# Side-chain replacements in a minibinder against an ApeI dehydratase-like protein

The target was the ApeI dehydratase-like domain-containing protein from Gammaproteobacteria.

Target sequence: MTKLIKTQPQLLKCEQTEQGYQLSLFVPKDLDYFNGHFKDGPILAGVVQLDWAIAAICKQYNIQFAVKNVEVLKFQVVITPGLTMVLAIEQKALNKYVFSYRSAKGQHASGRIVFESVA

Starting binder sequence: SLEELEKIIFFFLYGYYYFSEKRGISFSNLVKNTESDGKKLKDIVEEYIKKKGLSEEELEEYIKKKTIEYLEKNR

A model of the two together, with the target as the first chain:
């Protein structure tokens, strides 16, 4: 498997809100995810956006459980290198969280993450 | 066209095997639960594999192969 080294957004600010958290993120131009995707213009793949959201949720809510399922994944305006955007995360139920990415360019992505729970 | 379908699939699933290994989420789960501009990824994948004569499993391997190929060019 090819080893990926530069894989993370730059966290600029994390704000707790009444509903959850809003993270201001910068998308570095040198992410490994932009190698070969695509020649005419680098675009952040949908699964990477999902991975970043899951990591943020796990960190902010201190979740140790694995992801059980992903639901209602929607991708709209593409995310490109150099973008500054806000990732909003919110707990909807004991094991369910929603995320959305927004910027001055509009809505980029949203979805719902269901985590495993162990009694 | 086949090329357009492939671009949409890769837009969402480029690098999928790294994500699947890390998170344990299946290709099928992602395909079933994803949409873009009101189009379900499941329908796009079904049309693509039908036209290519592939199984869903063969498509997954194809995406992995192409991703590795691109990353090894060091671009």
């Amino acid at each position: 498997m090819t080893k990926l080294i530069k894989t993370q957004p730059q966290l600029l600010k994390c704000e707790q809100t009444e509903q959850g958290y809003q993270l201001s993120l910068f998308v570095p131009k040198d992410l490994d995810y932009f190698n070969g995707h695509f020649k005419d213009g680098p675009i952040l793949a949908g699964v990477v956006q999902l991975d970043w959201a899951i990591a943020a949720i796990c960190k902010q809510y201190n979740i140790q459980f694995a992801v059980k399922n992903v639901e209602v994944l929607k991708f709209q305006v593409v995310i490109t290198p150099g973008l500054t955007m806000v990732l909003a995360i919110e707990q909807k139920a004991l094991n369910k969280y929603v995320f959305s990415y927004r910027s001055a360019k509009g809505q980029h992505a949203s979805g719902r993450i269901v985590f495993e729970s162990v009694a | 066209s086949l090329e357009e379908l492939e671009k949409i699939i890769f837009f969402f699933l480029y690098g999928y095997y790294y994500f699947s290994e890390k998170r344990g989420i299946s290709f099928s789960n992602l395909v079933k639960n994803t949409e873009s501009d009101g189009k379900k990824l499941k329908d796009i994948v079904e049309e693509y594999i039908k036209k290519k004569g592939l199984s869903e499993e063969e498509l997954e391997e194809y995406i992995k192969k192409k991703t590795i190929e691109y990353l090894e060019k060091n671009r």

All structures and outcomes were predicted by computation, and none was measured in an experiment.

## The loop after helix 2 and the C-terminal helix

Trial 1 made the replacement I25L in the starting design, the initial baseline. I25 lay in a binder loop against target V67 and V70. The change was predicted to be tolerated, without improving on the baseline. Leucine reached the same valines, suggesting that this nonpolar patch accepted either isomer.

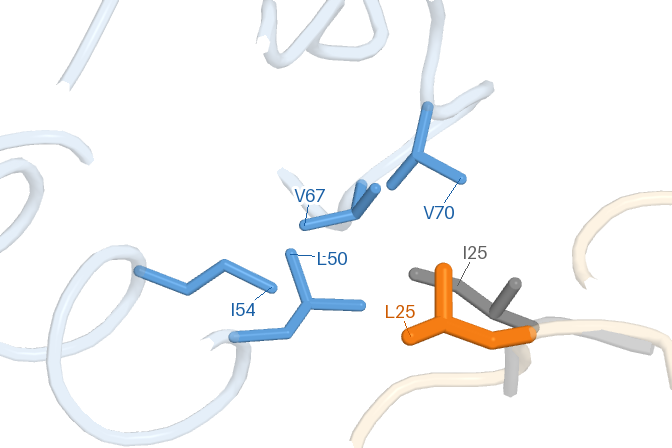
I25L beside target V67 and V70, with the old side chain gray, the new one orange and target residues blue. The close-ups each come from a single predicted structure, whose polar contacts are dashed; the description keeps to bonds found in a majority of the models.

Trial 2 introduced K64L in binder helix 5, where the lysine had no consistent contact with the target. The variant ranked level with the baseline and was not kept. Leucine found no steady partner either, so its added hydrophobic surface probably went unused.

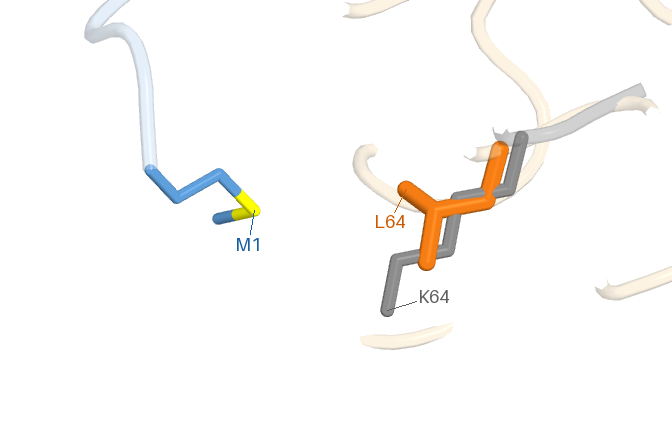
K64L, shown with target M1.

In trial 3, Y70W enlarged a helix 5 residue that rested on target G36. The ranking hardly moved, and the baseline stood. Tryptophan met target L4 and Y33 and hydrogen-bonded to the N35 backbone. However, binder Y14 lost its own bond to that backbone, and binder Y17 and Y18 left target M1, so gains and losses may have cancelled.

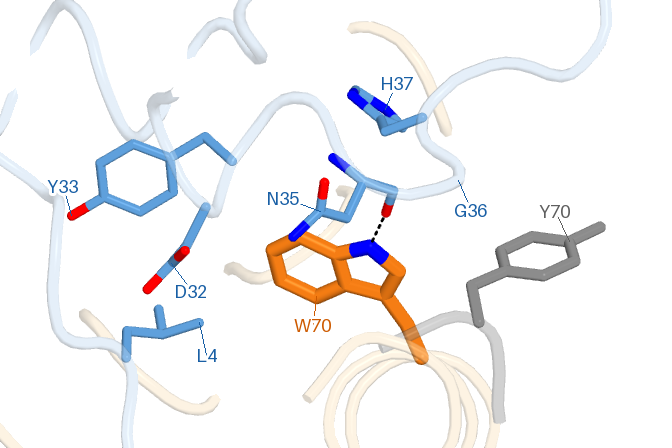
Y70W among target L4, Y33, N35 and G36.

## The paired strand and the binder's C-terminus

Trial 4 placed T34D in the binder's strand, where threonine sat against target L73 and F75. This replacement was predicted to be severely damaging and was discarded. The complex could not be modelled reliably, leaving no new contacts to inspect. A plausible cause was the cost of stripping water from a carboxylate beside nonpolar side chains, together with aspartate's low preference for strands.

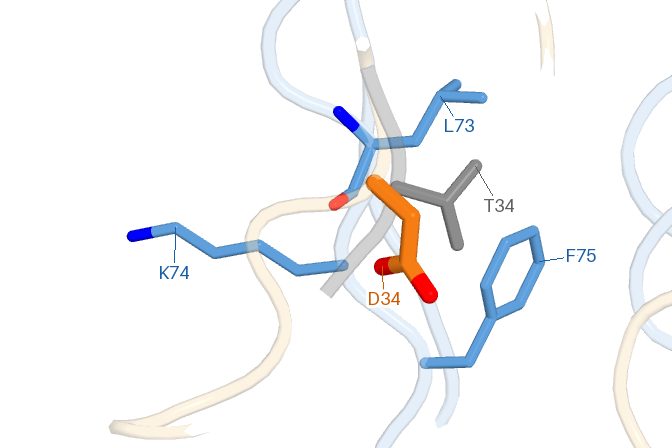
T34D with target L73, K74 and F75.

Trial 5 tested L71H at a helix 5 position that touched target T2 and L4. It ranked about the same as the baseline, which was retained. Histidine kept T2 but lost L4, while binder N74 gained target N35. The leucine's contact with L4 thus appeared dispensable or easily compensated.

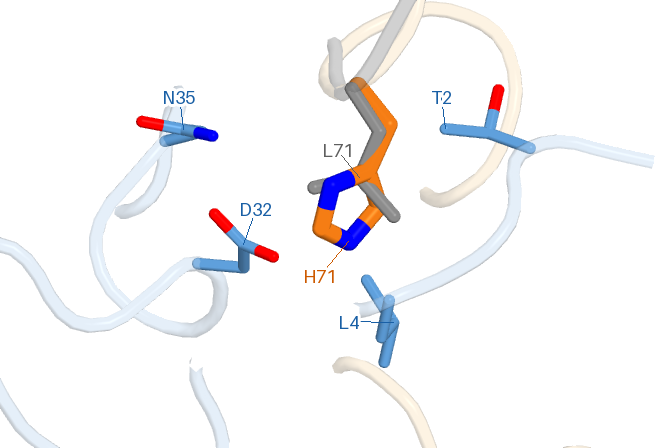
L71H near target T2, L4 and N35.

The binder's terminal arginine, which only grazed target N35, was changed by R75N in trial 6. The replacement was predicted to be neutral and was not adopted. Asparagine settled against target T2, but a contact made by a presumably mobile chain end may have been worth little.

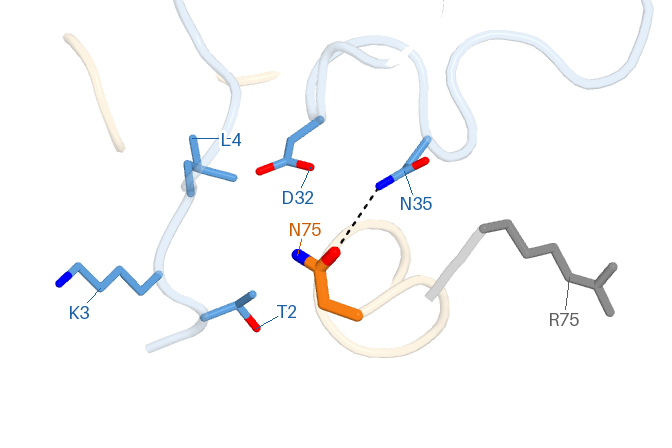
R75N near target T2 and N35, with the old binder superimposed on the new pose.

Trial 7 returned to the leucine facing target T2 and L4, this time with L71V. The variant neither outperformed nor underperformed in silico, and leucine stayed. The shorter valine still reached both partners. Taken with the histidine result, this suggested that the site made few demands on shape or polarity.

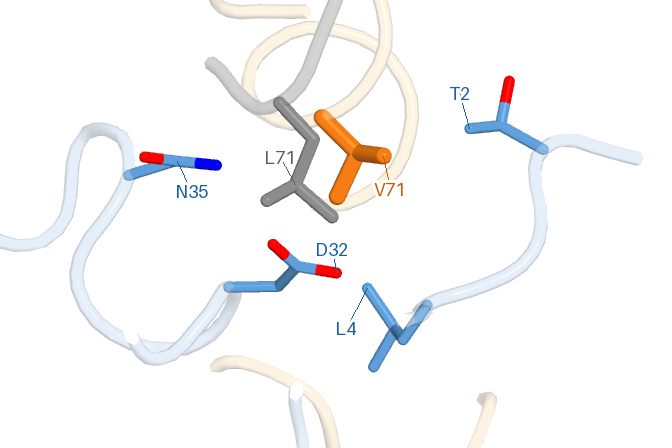
L71V beside target T2 and L4.

## Helices 1 to 3 and the neighbouring strand

Trial 8 made F11R in binder helix 1. The phenylalanine lay against target I43 and V78, with a main-chain hydrogen bond to G46. The variant ranked far better and became the baseline. Arginine preserved these contacts, while the bond to the target F75 backbone passed from binder S36 to D37. That switch had also accompanied the neutral I25L, so the contacts did not explain the gain. Perhaps arginine suited a partly exposed site, packing with its aliphatic stem and presenting its charge to water.

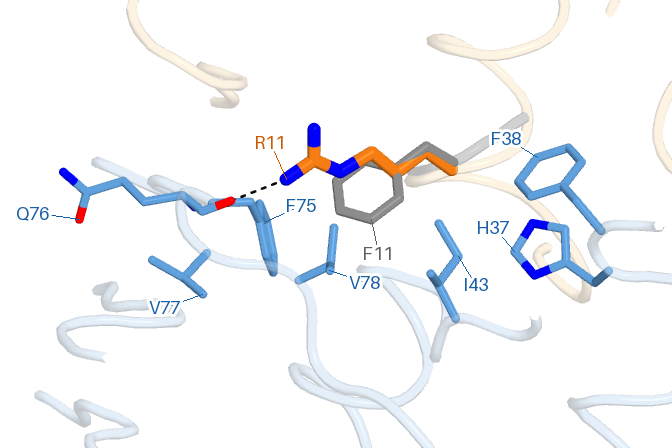
F11R among target F38, I43, F75 and V78.

With R11 carried forward, trial 9 applied T34Q to the strand threonine that contacted target L73 and F75. It underperformed by a wide margin in silico and was dropped. Glutamine retained L73 but lost F75. Since glutamine is uncharged, charge alone could not account for both results here; the loss of threonine's compact, β-branched shape was a likelier common cause.

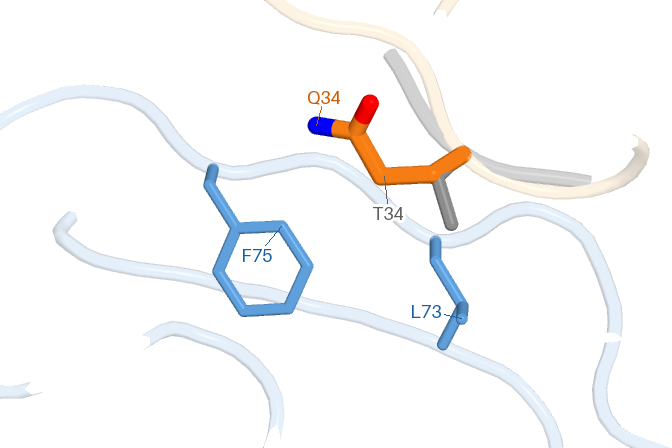
T34Q opposite target L73 and F75.

Trial 10 introduced L30W in binder helix 3, where leucine lightly brushed target V47, L50, V70 and L73. The replacement was predicted to be highly damaging, and the baseline held. Tryptophan pressed against target G46, V47, L50, L73 and F75, but binder D37 lost its main-chain bond with F75 and binder Y18 lost target M1. The bulky ring probably crowded the interface, showing that more contact need not mean a better fit.

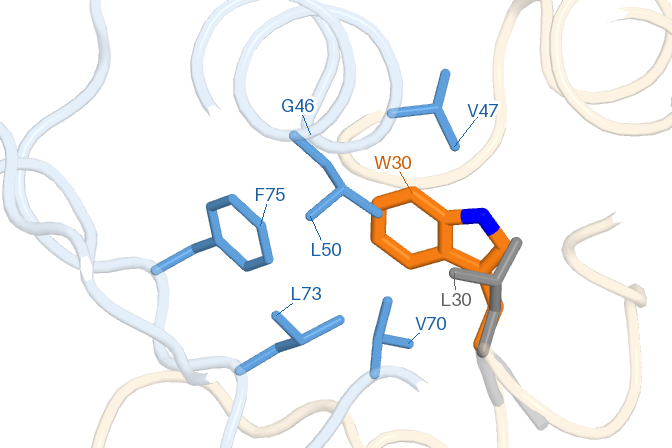
L30W among target G46, V47, L50, L73 and F75.

In trial 11, L13F altered a helix 1 residue in marginal contact with target V47. The variant outperformed the baseline in silico and took its place. Phenylalanine also did no more than skim V47, so direct contact offered no explanation. The ring may have adjusted the binder's internal packing, since contacts shifted elsewhere: among other changes, binder N29 bonded to the target V70 backbone and binder I68 reached target M1.

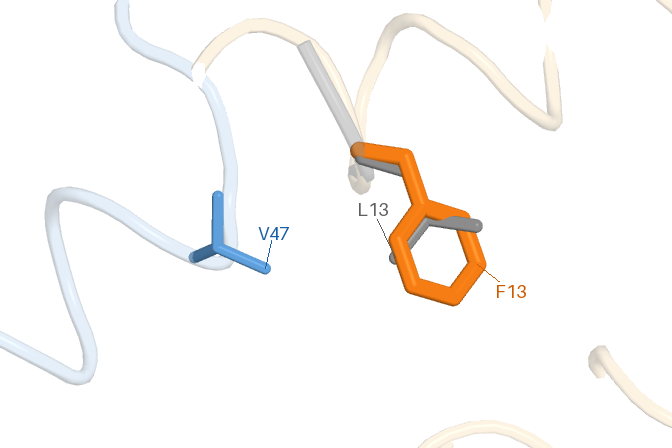
L13F next to target V47.

Trial 12 added F19Q to the baseline containing R11 and F13. From helix 2, F19 covered target V47, L50, D51 and I54. The variant ranked worse and was set aside. Glutamine hydrogen-bonded to target Y33 and still touched D51, but it abandoned the aliphatic residues, and binder K22 lost its salt bridge to D51. The polar contact apparently could not repay those losses.

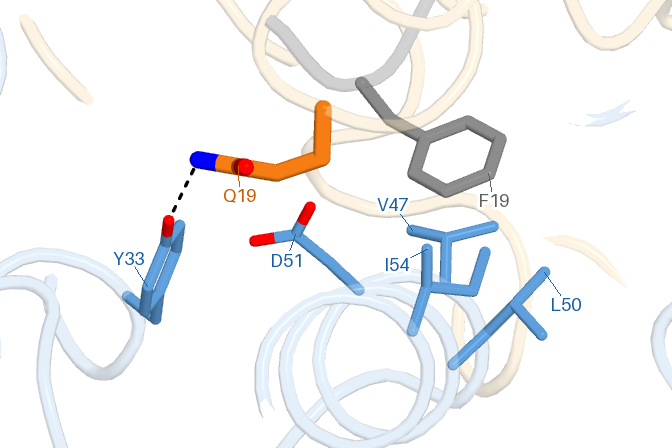
F19Q with target Y33, V47, L50, D51 and I54.

Trial 13 tested N29V in helix 3, where asparagine hydrogen-bonded to target N69 and the V70 backbone. The change was predicted to be tolerated but was not carried forward. Valine lost these bonds and made only faint contact with either residue. Such bonds may contribute little when water can substitute for them.

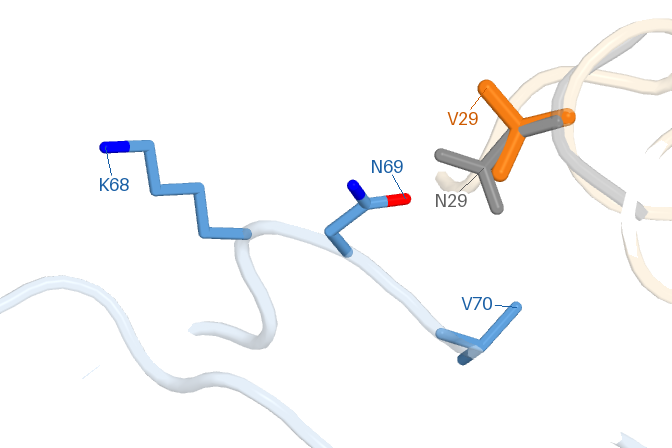
N29V beside target K68, N69 and V70.

Trial 14 revisited the binder threonine lying on target L73 and F75 with T34V. The variant ranked alongside the baseline, which remained unchanged. Valine, nearly identical to threonine in shape, maintained both contacts. Set against aspartate and glutamine, it implied that a small β-branched side chain mattered here and the hydroxyl did not.

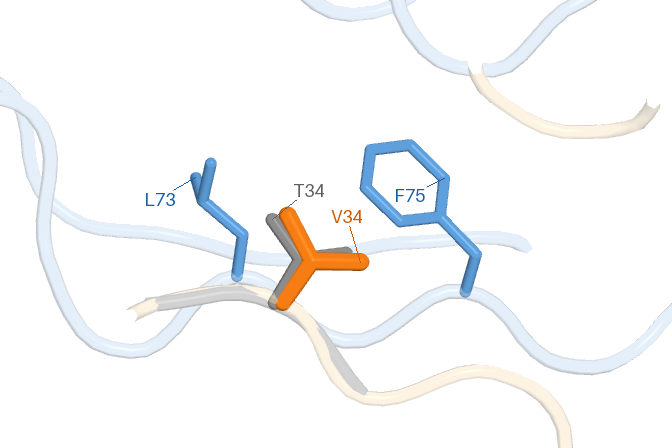
T34V opposite target L73 and F75.

In trial 15, F10L changed a helix 1 residue that leaned on target F38 and hydrogen-bonded through its backbone to H37. It underperformed in silico, so phenylalanine was retained. Leucine still met F38, but the H37 bond disappeared, as did the bond from binder N29 to target V70. An aromatic ring probably complemented F38 better than a branched aliphatic group.

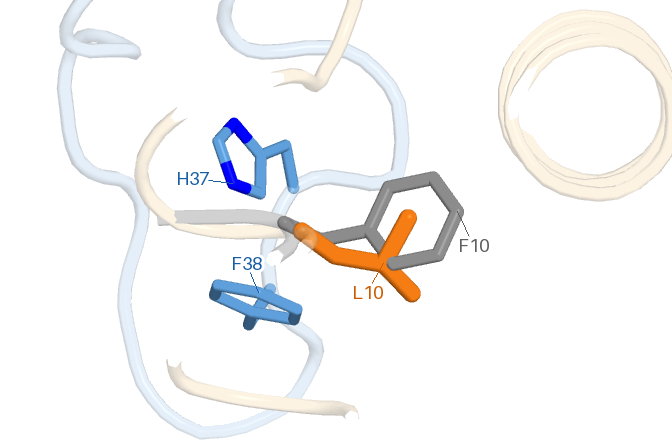
F10L beside target H37 and F38.

## The target's N-terminus and strand edge

Trial 16 made Y17P near the beginning of binder helix 2, where tyrosine contacted target M1. The replacement was predicted to be advantageous and joined F11R and L13F in the baseline. Proline scarcely reached M1, while binder Y18 regained contact with it. Proline often fits the first turn of a helix, so it may have steadied the backbone and helped position Y18.

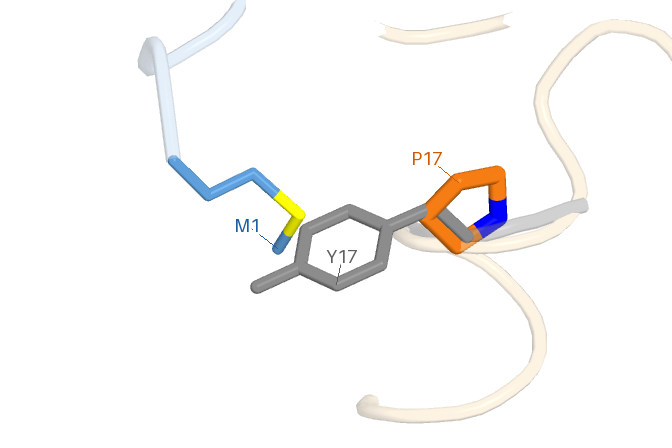
Y17P near target M1.

One helical turn further on, trial 17 reversed a charge with E21R. The glutamate had made only glancing contact with target M1. The ranking was essentially unchanged, and the baseline stayed. Arginine lay against M1, but extra contact with a probably flexible terminus seemed to add little.

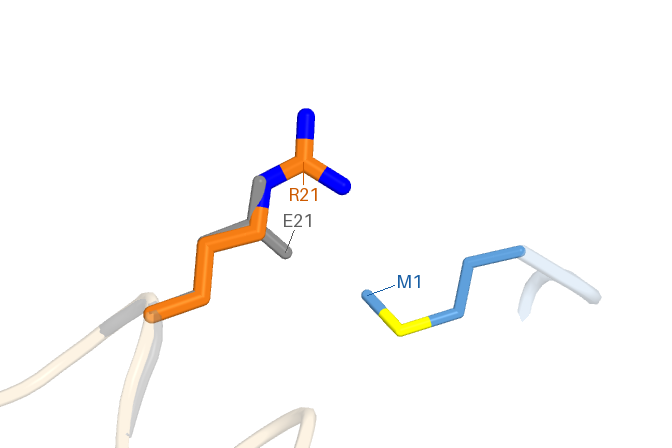
E21R, shown with target M1.

Trial 18 introduced E72T in helix 5, where glutamate hydrogen-bonded to target T2. It performed comparably to the baseline in silico and was not kept. Threonine exchanged the bond for simple packing against T2, suggesting that the particular form of this peripheral contact was unimportant.

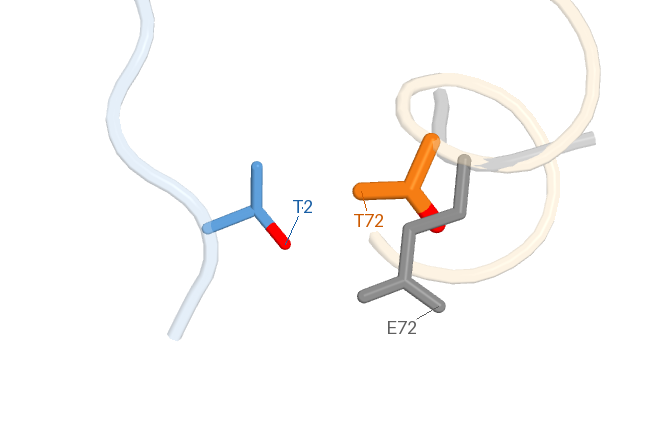
E72T next to target T2.

Trial 19 placed E35K in the binder's strand, at a residue whose main chain hydrogen-bonded with those of target L73 and F75. The charge reversal was predicted to be tolerated, leaving the baseline in place. Lysine preserved the pairing, presumably because backbone bonds did not depend on this side chain's charge.

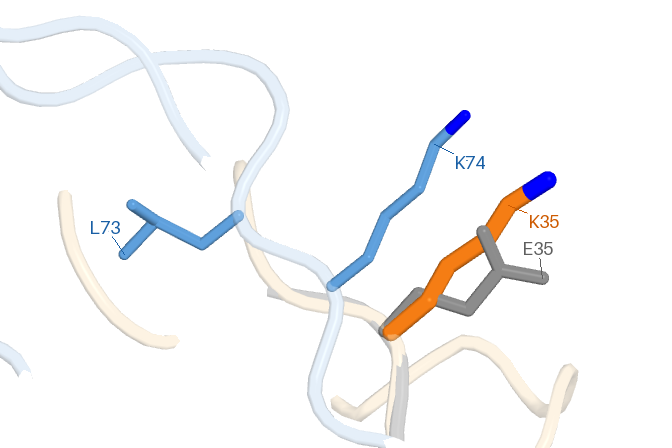
E35K alongside target L73 and K74.

## The interface as a whole

The best design combined F11R, L13F and Y17P and ranked far better than the start, with a confidently predicted interface.

Final binder sequence: SLEELEKIIFRFFYGYPYFSEKRGISFSNLVKNTESDGKKLKDIVEEYIKKKGLSEEELEEYIKKKTIEYLEKNR

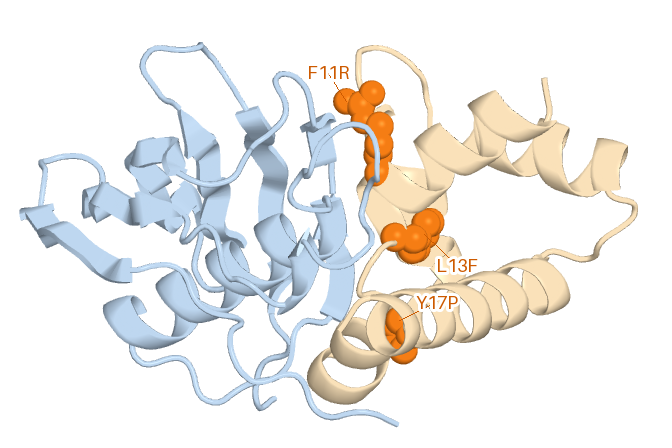
The final complex, with the target pale blue, the binder pale orange and side chains that differ from the start as orange spheres.

The predictions favored a binder that joined nonpolar packing to backbone pairing. Binder residues 11 and 12 bonded to the main chain of target G46 and V47, and binder residues 33, 35 and 37 paired with target L73 and F75. Binder K7 formed a salt bridge with target D40, as binder K22 and R23 did with target D51, although these residues were never varied.

Among the binder side chains tested, the predictions favored phenylalanine at position 10 against target F38, phenylalanine at 19 over target V47, L50 and I54, and threonine or valine at 34 against target L73 and F75. They also preferred arginine at 11, phenylalanine at 13 and proline at 17, for reasons the direct contacts left uncertain, and were largely indifferent to the replacements in the C-terminal region. The changes to avoid, by these predictions, were leucine at 10, glutamine at 19, the bulk of tryptophan at 30 and polar side chains without β-branching at 34.